Substitutions in a nanobody directed at a DUF3168 domain-containing protein

The target is a DUF3168 domain-containing protein from Thermoactinomycetaceae.

Target sequence: MINIKPIVYQALGNNQALISIVGDRIDYLKSSSNDLPRITFFEVNNVDGDYVDDQAQSGRVSVQVSIWCGDATHLTPIIQEVNNTMKEIGFYRTSSVDLYENDTQIYHKALRYSAKFNL

Starting nanobody, numbered sequentially along the chain: QVQLQESGGGLVQAGGSLRLSCAASGSTFNLRGMGWYRQAPGKQRELVAHSYSSGLILYADSVKGRFTISRDNAKNTVYLQMNSLKPEDTAVYYCNALIRRSEEDFVFYWGQGTQVTVSS

Predicted complex (target, then binder):
């Protein structure tokens, strides 16, 4: 399957509206800084997900983009720019989950995206 | 359906150049991007370069400054000019096309691949 790291990383980094909010705080797998707001992303799975009749016709790659923010009211513009960028590079959103980290008092918005590949 | 036809691969000495071409045919009016990936034996298929209809162009860090992607939109054809080739560039190079089938349905199509071998 494909390595999604350079695709997602470079696409997010080319969105100037997003960068104006999060700066260079976009990391693969784990954050390099505790500063907020920040973004991490990682691959969730690579599976055959779409069957036609009795044959797999495509594969699917799923990515999570996590937004970490101390103030929930700042999430909306970040979410919108992430969605715009992921759609541009062929990933559509499949879920959106709000989480709150009680230990650190940080909002975590987990956005999941999928792309389909013809097999 | 979309069909992708690659050409231009081959054997070349280190420091040399090659130009890959890939033409898309079939249902291409919703073509949103074309690009190139490569795969060496035992490794993941990785981005080389991709040109999106938005104007966004992505390159792998390992090829920046050496490879240039370009498109001829009238022919639905993408090109990859590969200069200053290194043995590490040896791989099968796959053409890739991004097609929007509906507002929320995007699919990447793969070509059959073309071998590029760079000898020292």
């Amino acid at each position: 399957m494909i390595n999604i790291k350079p695709i997602v990383y470079q696409a997010l980094g080319n969105n100037q509206a997003l960068i104006s909010i999060v700066g260079d705080r976009i990391d693969y797998l784990k954050s390099s800084s505790n500063d907020l707001p920040r973004i991490t992303f990682f691959e969730v799975n690579n599976v055959d997900g779409d069957y036609v009749d009795d044959q797999a016709q495509s594969g699917r790659v799923s990515v999570q983009v996590s937004i970490w923010c101390g103030d929930a009211t700042h999430l909306t513009p970040i979410i919108q720019e992430v969605n715009n960028t992921m759609k541009e590079i062929g990933f559509y959103r499949t879920s959106s989950v709000d989480l709150y980290e009680n230990d650190t008092q940080i909002y975590h918005k987990a956005l999941r995206y999928s792309a389909k590949f013809n097999l | 359906q979309v069909q992708l036809q690659e050409s231009g691969g081959g054997l070349v000495q280190a420091g040399g150049s090659l130009r890959l071409s890939c033409a898309a045919s079939g249902s291409t009016f919703n073509l949103r991007g074309m690009g190139w990936y490569r795969q060496a034996p035992g490794k993941q298929r990785e981005l080389v370069a991709h040109s999106y209809s938005s104007g966004l162009i992505l390159y792998a860090d390992s090829v920046k400054g050496r490879f240039t992607i370009s498109r001829d939109n009238a022919k639905n054809t993408v090109y990859l000019q590969m200069n200053s080739l290194k043995p590490e560039d040896t791989a099968v190079y796959y053409c890739n096309a991004l097609i929007r089938r509906s507002e929320e349905d995007f699919v990447f199509y793969w070509g059959q691949g073309t071998q590029v071998t760079v000898s020292s």

All structures and binding changes described here are computational predictions, not measurements.

When Phe108Ile is made in CDR3 of the nanobody, predicted binding falls sharply. The original phenylalanine rests against target Gly90, Ala115 and Phe117, while its backbone hydrogen-bonds to target Lys116 and Asn118. Isoleucine may fit this site poorly, but the variant cannot be placed reliably enough to show why. The starting design remains the current lead.

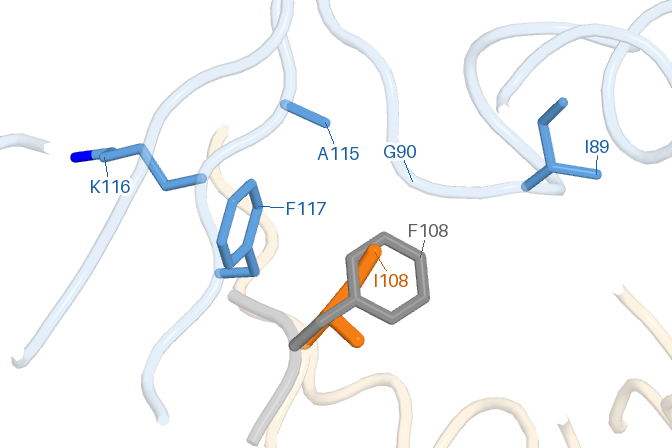
Phe108Ile near target Gly90, Ala115 and Phe117, with the old side chain in gray, the new one in orange and target residues in blue. Here and below, any dashes link polar atoms that lie close in one sampled model; the text counts only contacts that most of the models share.

According to the model, binding after Tyr109Asn moves neither up nor down. This CDR3 tyrosine lies against target Asn118, which the smaller asparagine only grazes. The ring therefore seems to contribute little, and the substitution is not kept.

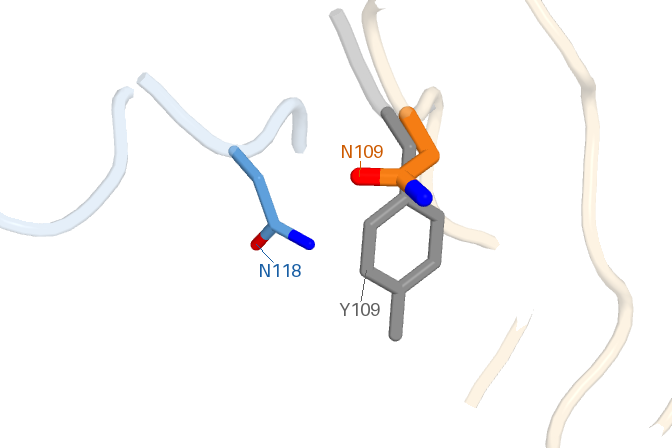
Tyr109Asn beside target Asn118.

Predicted binding after Leu58Tyr/Asn96Met is greatly reduced. Leu58 in CDR2 packs against Ile7 and Gln10 of a target helix, whereas Asn96 in CDR3 hardly reaches target Phe117. A bulky tyrosine may crowd the helix, but with no dependable structure the two substitutions cannot be separated.

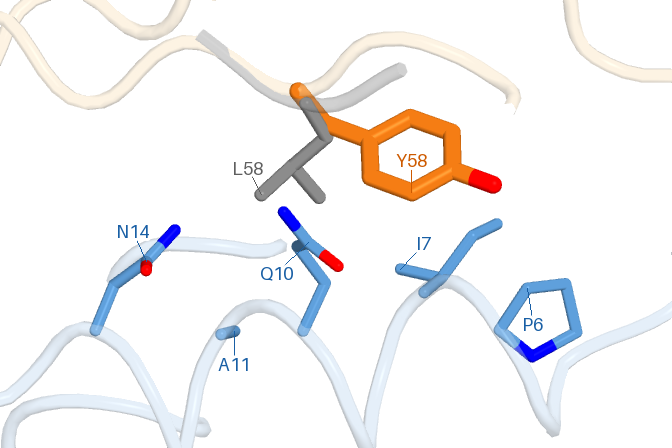
Leu58Tyr near target Ile7, Gln10 and Ala11.

With Leu56Lys/Leu58Met, computed binding drops steeply. These CDR2 leucines cover neighboring helical surfaces of the target, Leu56 at Asn14 and Glu88 and Leu58 at Ile7 and Gln10. Lysine could in principle pair with Glu88, yet no credible complex emerges. Compact hydrophobic side chains may suit this patch better than long, flexible ones.

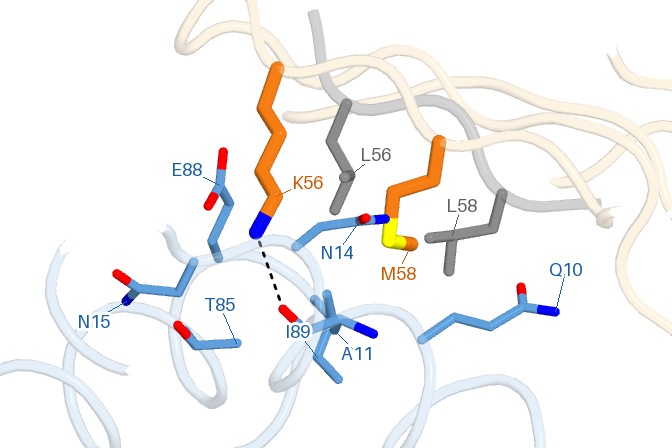
Leu56Lys/Leu58Met near target Gln10, Asn14 and Glu88.

Relative to the current lead, Tyr52Leu/Leu58Glu/Tyr59Asn moves modelled binding far downward. In the lead, Tyr52 sits against target Ile89 and the backbone of Tyr59 hydrogen-bonds to target Gln10. Placing a charged glutamate beside hydrophobic target Ile7 is a plausible cost, although the binding mode is uncertain and any of these CDR2 substitutions could contribute.

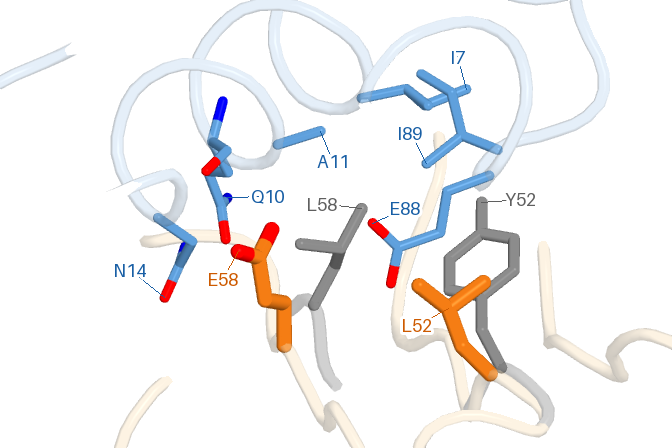
Leu58Glu and Tyr52Leu near target Ile7, Gln10 and Ile89, with the variant laid onto the earlier design's pose.

Binding after Phe106Pro is predicted to improve. The CDR3 phenylalanine packs against target Lys87 and Gly90, while proline meets target Tyr92 instead. Binder Arg101 also no longer lies close to the like charge of target Lys116. Proline restricts the backbone and often stacks well on aromatic rings, so a better-arranged loop may account for the gain. This variant becomes the current lead, and in it binder Asp105, initially salt-bridged to target Lys116, also rests on Tyr92.

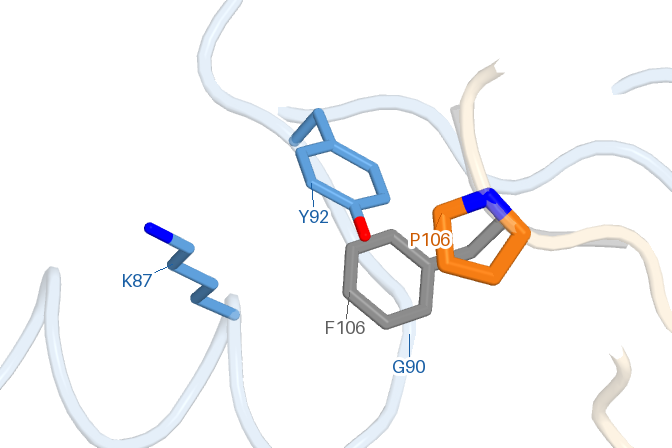
Phe106Pro near target Lys87, Gly90 and Tyr92.

If Leu58Tyr/Asp105Val/Pro106Val is introduced, expected binding goes down markedly. The variant replaces both CDR3 residues that lie on target Tyr92, along with the leucine that now covers target Ile7, Gln10 and Ala11. Its placement is unresolved. Leu58Tyr has appeared in a steep loss before, which casts suspicion on it without isolating it.

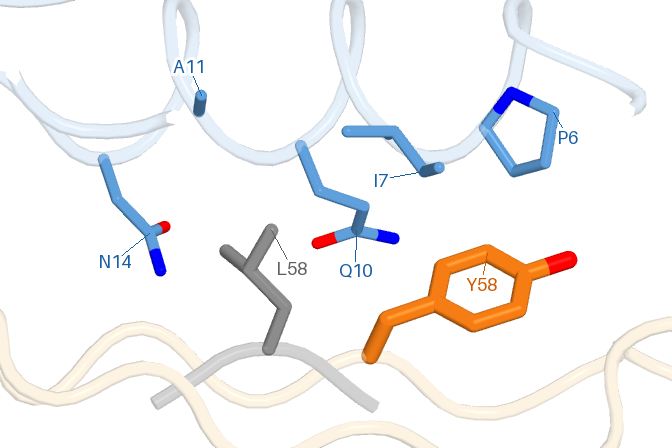
Leu58Tyr against target Ile7, Gln10, Ala11 and Asn14.

In the model, Leu56Phe/Pro106Tyr shifts binding strongly downward. Large aromatic rings replace the leucine at target Asn14 and Glu88 and the proline at target Tyr92. Crowding or a loss of loop rigidity could be responsible, but the model offers no trustworthy arrangement in which to check either idea.

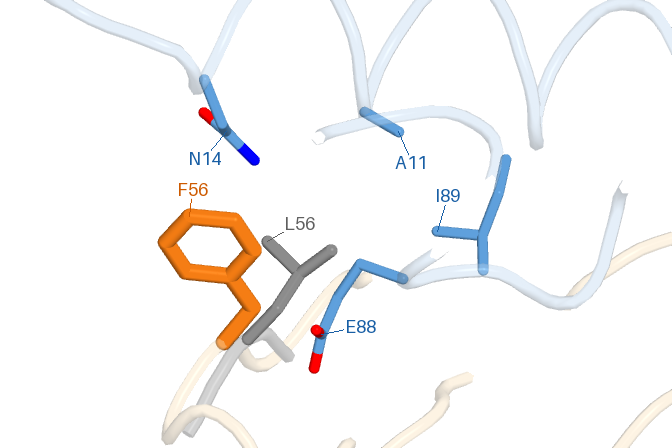
Leu56Phe near target Asn14, Glu88 and Ile89.

Computed binding after Tyr52Asn/Ser54Arg/Pro106Met is much weaker. Asn52 gives up the tyrosine's packing on target Ile89 and only brushes target Glu88. Arg54 forms a salt bridge with Glu88 in place of the serine's hydrogen bond, and Met106 touches target Gly90 rather than Tyr92. Binder Leu56 loses Glu88, binder Phe108 loses Gly90, and binder Arg101 again approaches target Lys116. The salt bridge, together with a new contact from binder Leu47 to target Pro6, apparently cannot make up for these changes.

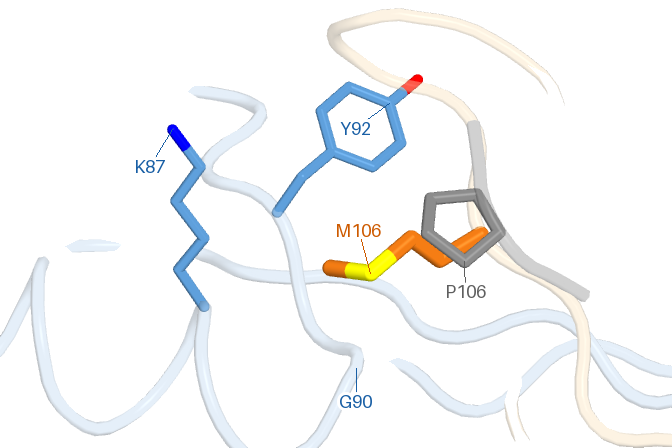
Pro106Met near target Lys87, Gly90 and Tyr92.

When Leu58Pro/Pro106Leu/Phe108Thr is made, predicted binding declines steeply. The substitutions alter the contacts with the target's Ile7 helix, Tyr92 and Phe117 all at once. Proline at 58 removes a backbone hydrogen-bond donor and could distort the binder's strand, but without a reliable complex no single cause can be assigned.

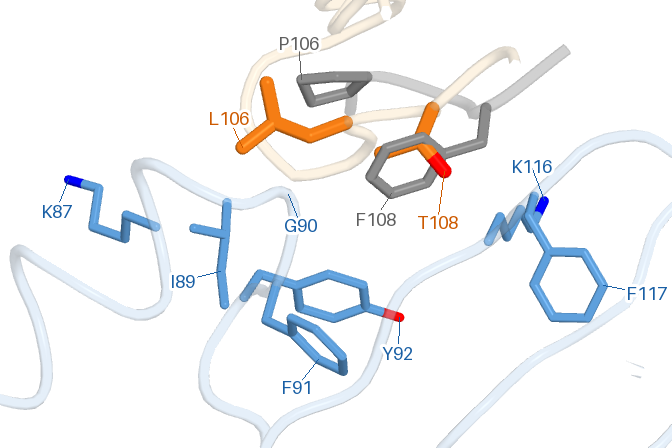
Phe108Thr and Pro106Leu near target Gly90, Tyr92 and Phe117.

According to the model, binding after Tyr59Ala/Pro106Ser stays about level. Ala59 keeps the hydrogen bond to target Gln10, as expected for a bond made by the backbone. Ser106 lies on target Gly90 instead of Tyr92, and binder Arg101 is once more near target Lys116. In possible compensation, binder Arg100 hydrogen-bonds to the backbone of target Lys87 and binder Glu103 forms a salt bridge with its side chain. Proline is thus not indispensable, although the current lead is retained.

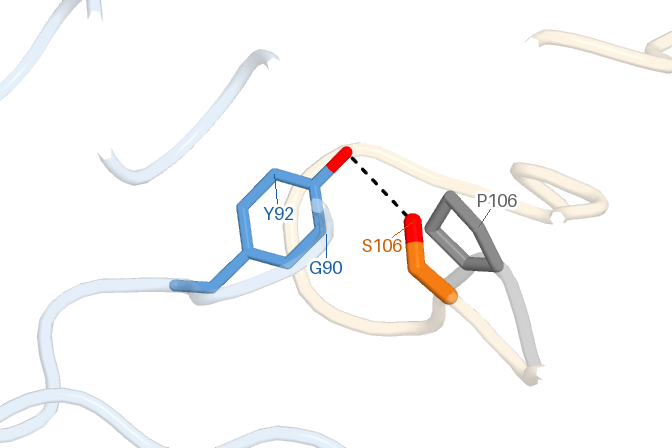
Pro106Ser near target Gly90 and Tyr92.

Predicted binding after Ser54Arg/Phe108His is essentially unchanged. Arg54 packs against target Glu88 without the serine's hydrogen bond. His108 loses the packing on target Gly90 and Ala115 but preserves the contact with Phe117 and the backbone bonds to Lys116 and Asn118. Binder Tyr52 and Leu56 gain contacts with target Glu88 and Ala11, respectively. The backbone pairing may matter more at 108 than the full phenyl ring. Neither substitution is adopted here.

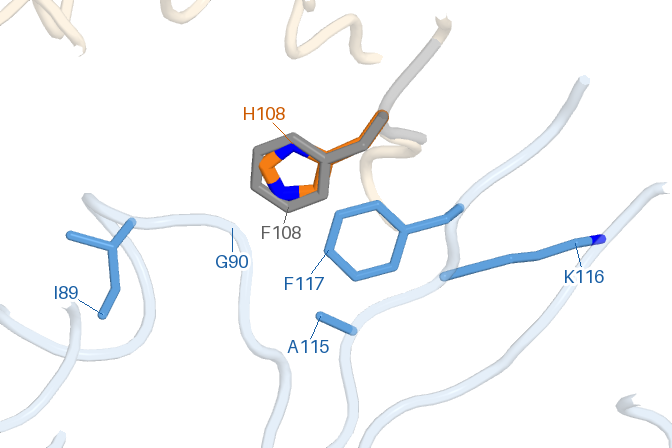
Phe108His near target Gly90, Lys116 and Phe117.

With Leu56Pro/Asp105Asn/Phe108Leu, computed binding goes down sharply. Proline shortens the side chain facing target Asn14 and Glu88 and constrains CDR2, asparagine removes a charge beside target Tyr92, and leucine replaces the ring against target Phe117. No convincing complex forms in the model, so their separate effects are unknown.

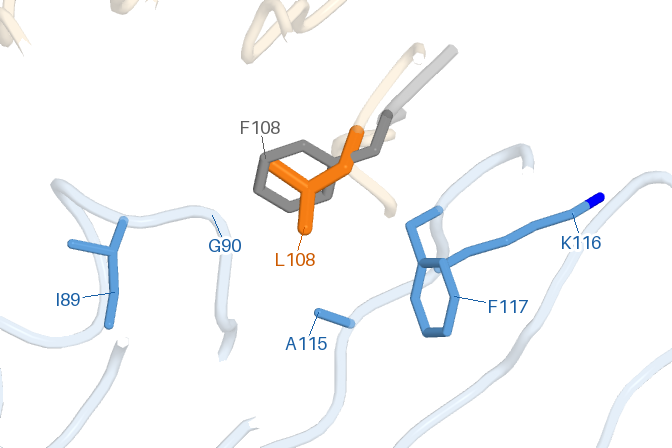
Phe108Leu near target Gly90, Ala115 and Phe117.

Relative to the current lead, Val107Phe/Phe108Thr moves modelled binding upward. Phe107 keeps the valine's contacts with target Lys116, Phe117 and Asn118 and extends to target Ser58. Thr108 retains the backbone bonds and the Phe117 contact while giving up Gly90 and Ala115. Elsewhere, binder Gln44, Leu47 and Tyr52 gain packing, binder Tyr37 and Ser54 lose some, and the bond from binder Tyr59 to target Gln10 lapses. Broader coverage of the target's strands by Phe107 may explain the gain, though neither substitution is tested alone. Phe108Thr was also part of an earlier steep loss, so its companions evidently matter. The pair is carried into the current lead.

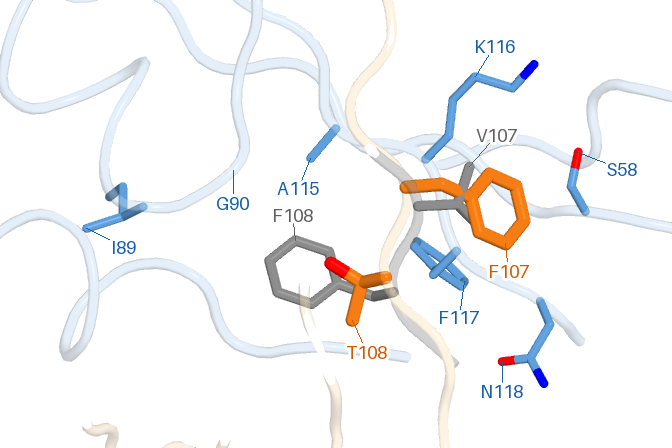
Phe108Thr and Val107Phe near target Ser58, Lys116, Phe117 and Asn118.

Binding after Tyr59Ile/Glu103Asp/Thr108His is predicted to strengthen. Ile59 restores the backbone hydrogen bond to target Gln10. His108 keeps the threonine's contacts and adds a hydrogen bond to the backbone of target Gly90. The shorter Asp103 loses the glutamate's salt bridge with target Lys87 and makes no lasting contact. Binder Tyr37 packs on target Ile2 and Ile7 again and binder Ser54 on target Glu88, while binder Gln44, Leu58 and Asp61 lose some peripheral contacts. The new hydrogen bonds and recovered packing plausibly outweigh the losses, but the credit belongs to the set, which enters the current lead.

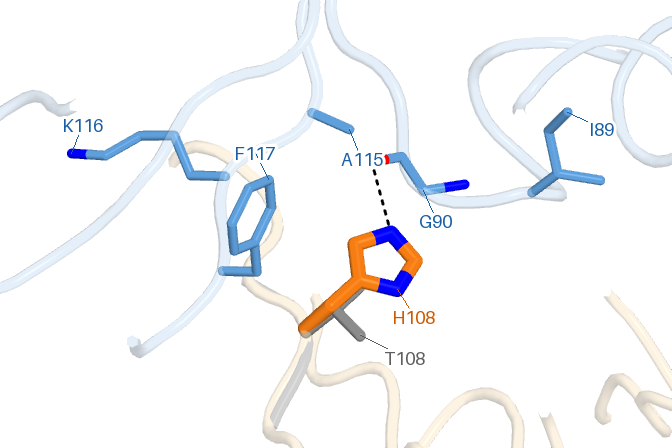
Thr108His near target Gly90, Lys116 and Phe117.

If Tyr52Asn/Leu56Phe/Phe107Trp is introduced, expected binding falls substantially. Asn52 trades packing on target Glu88 and Ile89 for hydrogen bonds to Glu88, and Phe56 leaves target Asn14 for Ile89. Trp107 reaches the same target residues as phenylalanine despite its greater size. Binder Asp61 and Tyr109 gain contacts, but framework Tyr37 and Glu46 lose their hold on target Ile2 and Asn3. Repacking of CDR2 may unsettle the fit at the target's N-terminus, and the variant is not kept.

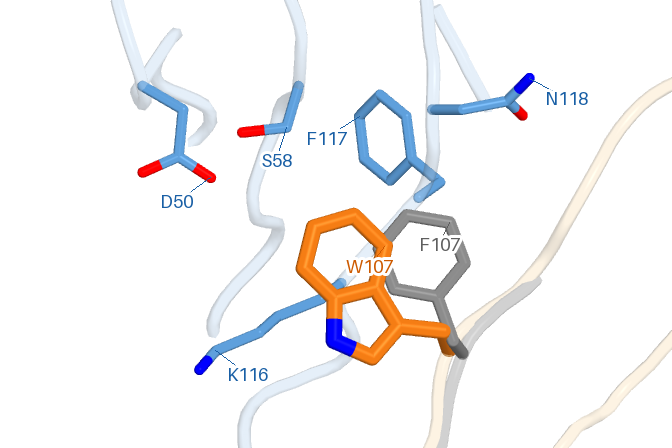
Phe107Trp near target Ser58, Lys116, Phe117 and Asn118.

The best design overall differs from the start by Tyr59Ile/Glu103Asp/Phe106Pro/Val107Phe/Phe108His. It is predicted to bind far better, and its interface is modelled with confidence.

Final sequence: QVQLQESGGGLVQAGGSLRLSCAASGSTFNLRGMGWYRQAPGKQRELVAHSYSSGLILIADSVKGRFTISRDNAKNTVYLQMNSLKPEDTAVYYCNALIRRSDEDPFHYWGQGTQVTVSS

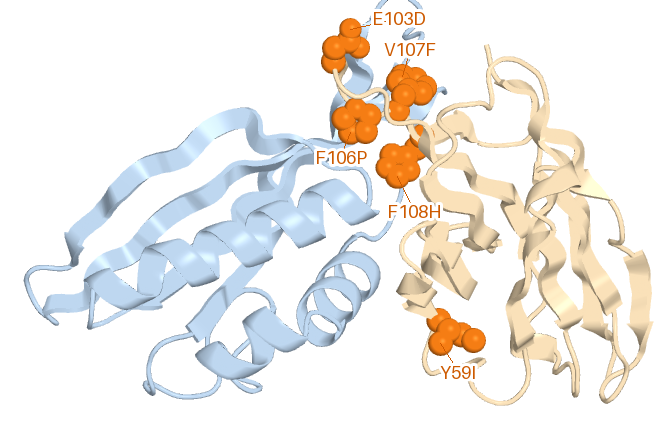
The final complex, with the target in pale blue, the binder in pale orange and the side chains that differ from the start as orange spheres.

Against this target, the predictions favor a CDR3 that pairs its backbone with target Lys116 and Asn118. Binder position 108 makes this pairing, and histidine there also touches target Phe117 and bonds to Gly90. Phenylalanine and threonine can serve in suitable surroundings, whereas isoleucine alone gives a large predicted loss. The favored neighbors are phenylalanine at 107, reaching target Ser58, and proline at 106, against target Gly90, Phe91 and Tyr92. Serine at 106 is tolerated in one combination, but every variant with a larger replacement for the proline fares badly.

In CDR2, the predictions favor Leu56 and Leu58 on the target's helices, Tyr52 on target Ile89, and Ser54 hydrogen-bonded to target Glu88. Every variant altering Tyr52, Leu56 or Leu58 shows a large predicted loss, although always alongside other substitutions. Position 59 binds through its backbone and accepts varied side chains, and the ring at 109 appears dispensable. Framework Tyr37, Arg45, Glu46, Leu47 and Trp110 hold the target's N-terminal segment and are best preserved. The model suggests avoiding positive charge near target Lys116, and avoiding the exchange of close hydrophobic packing for extra polar bonds to target Glu88.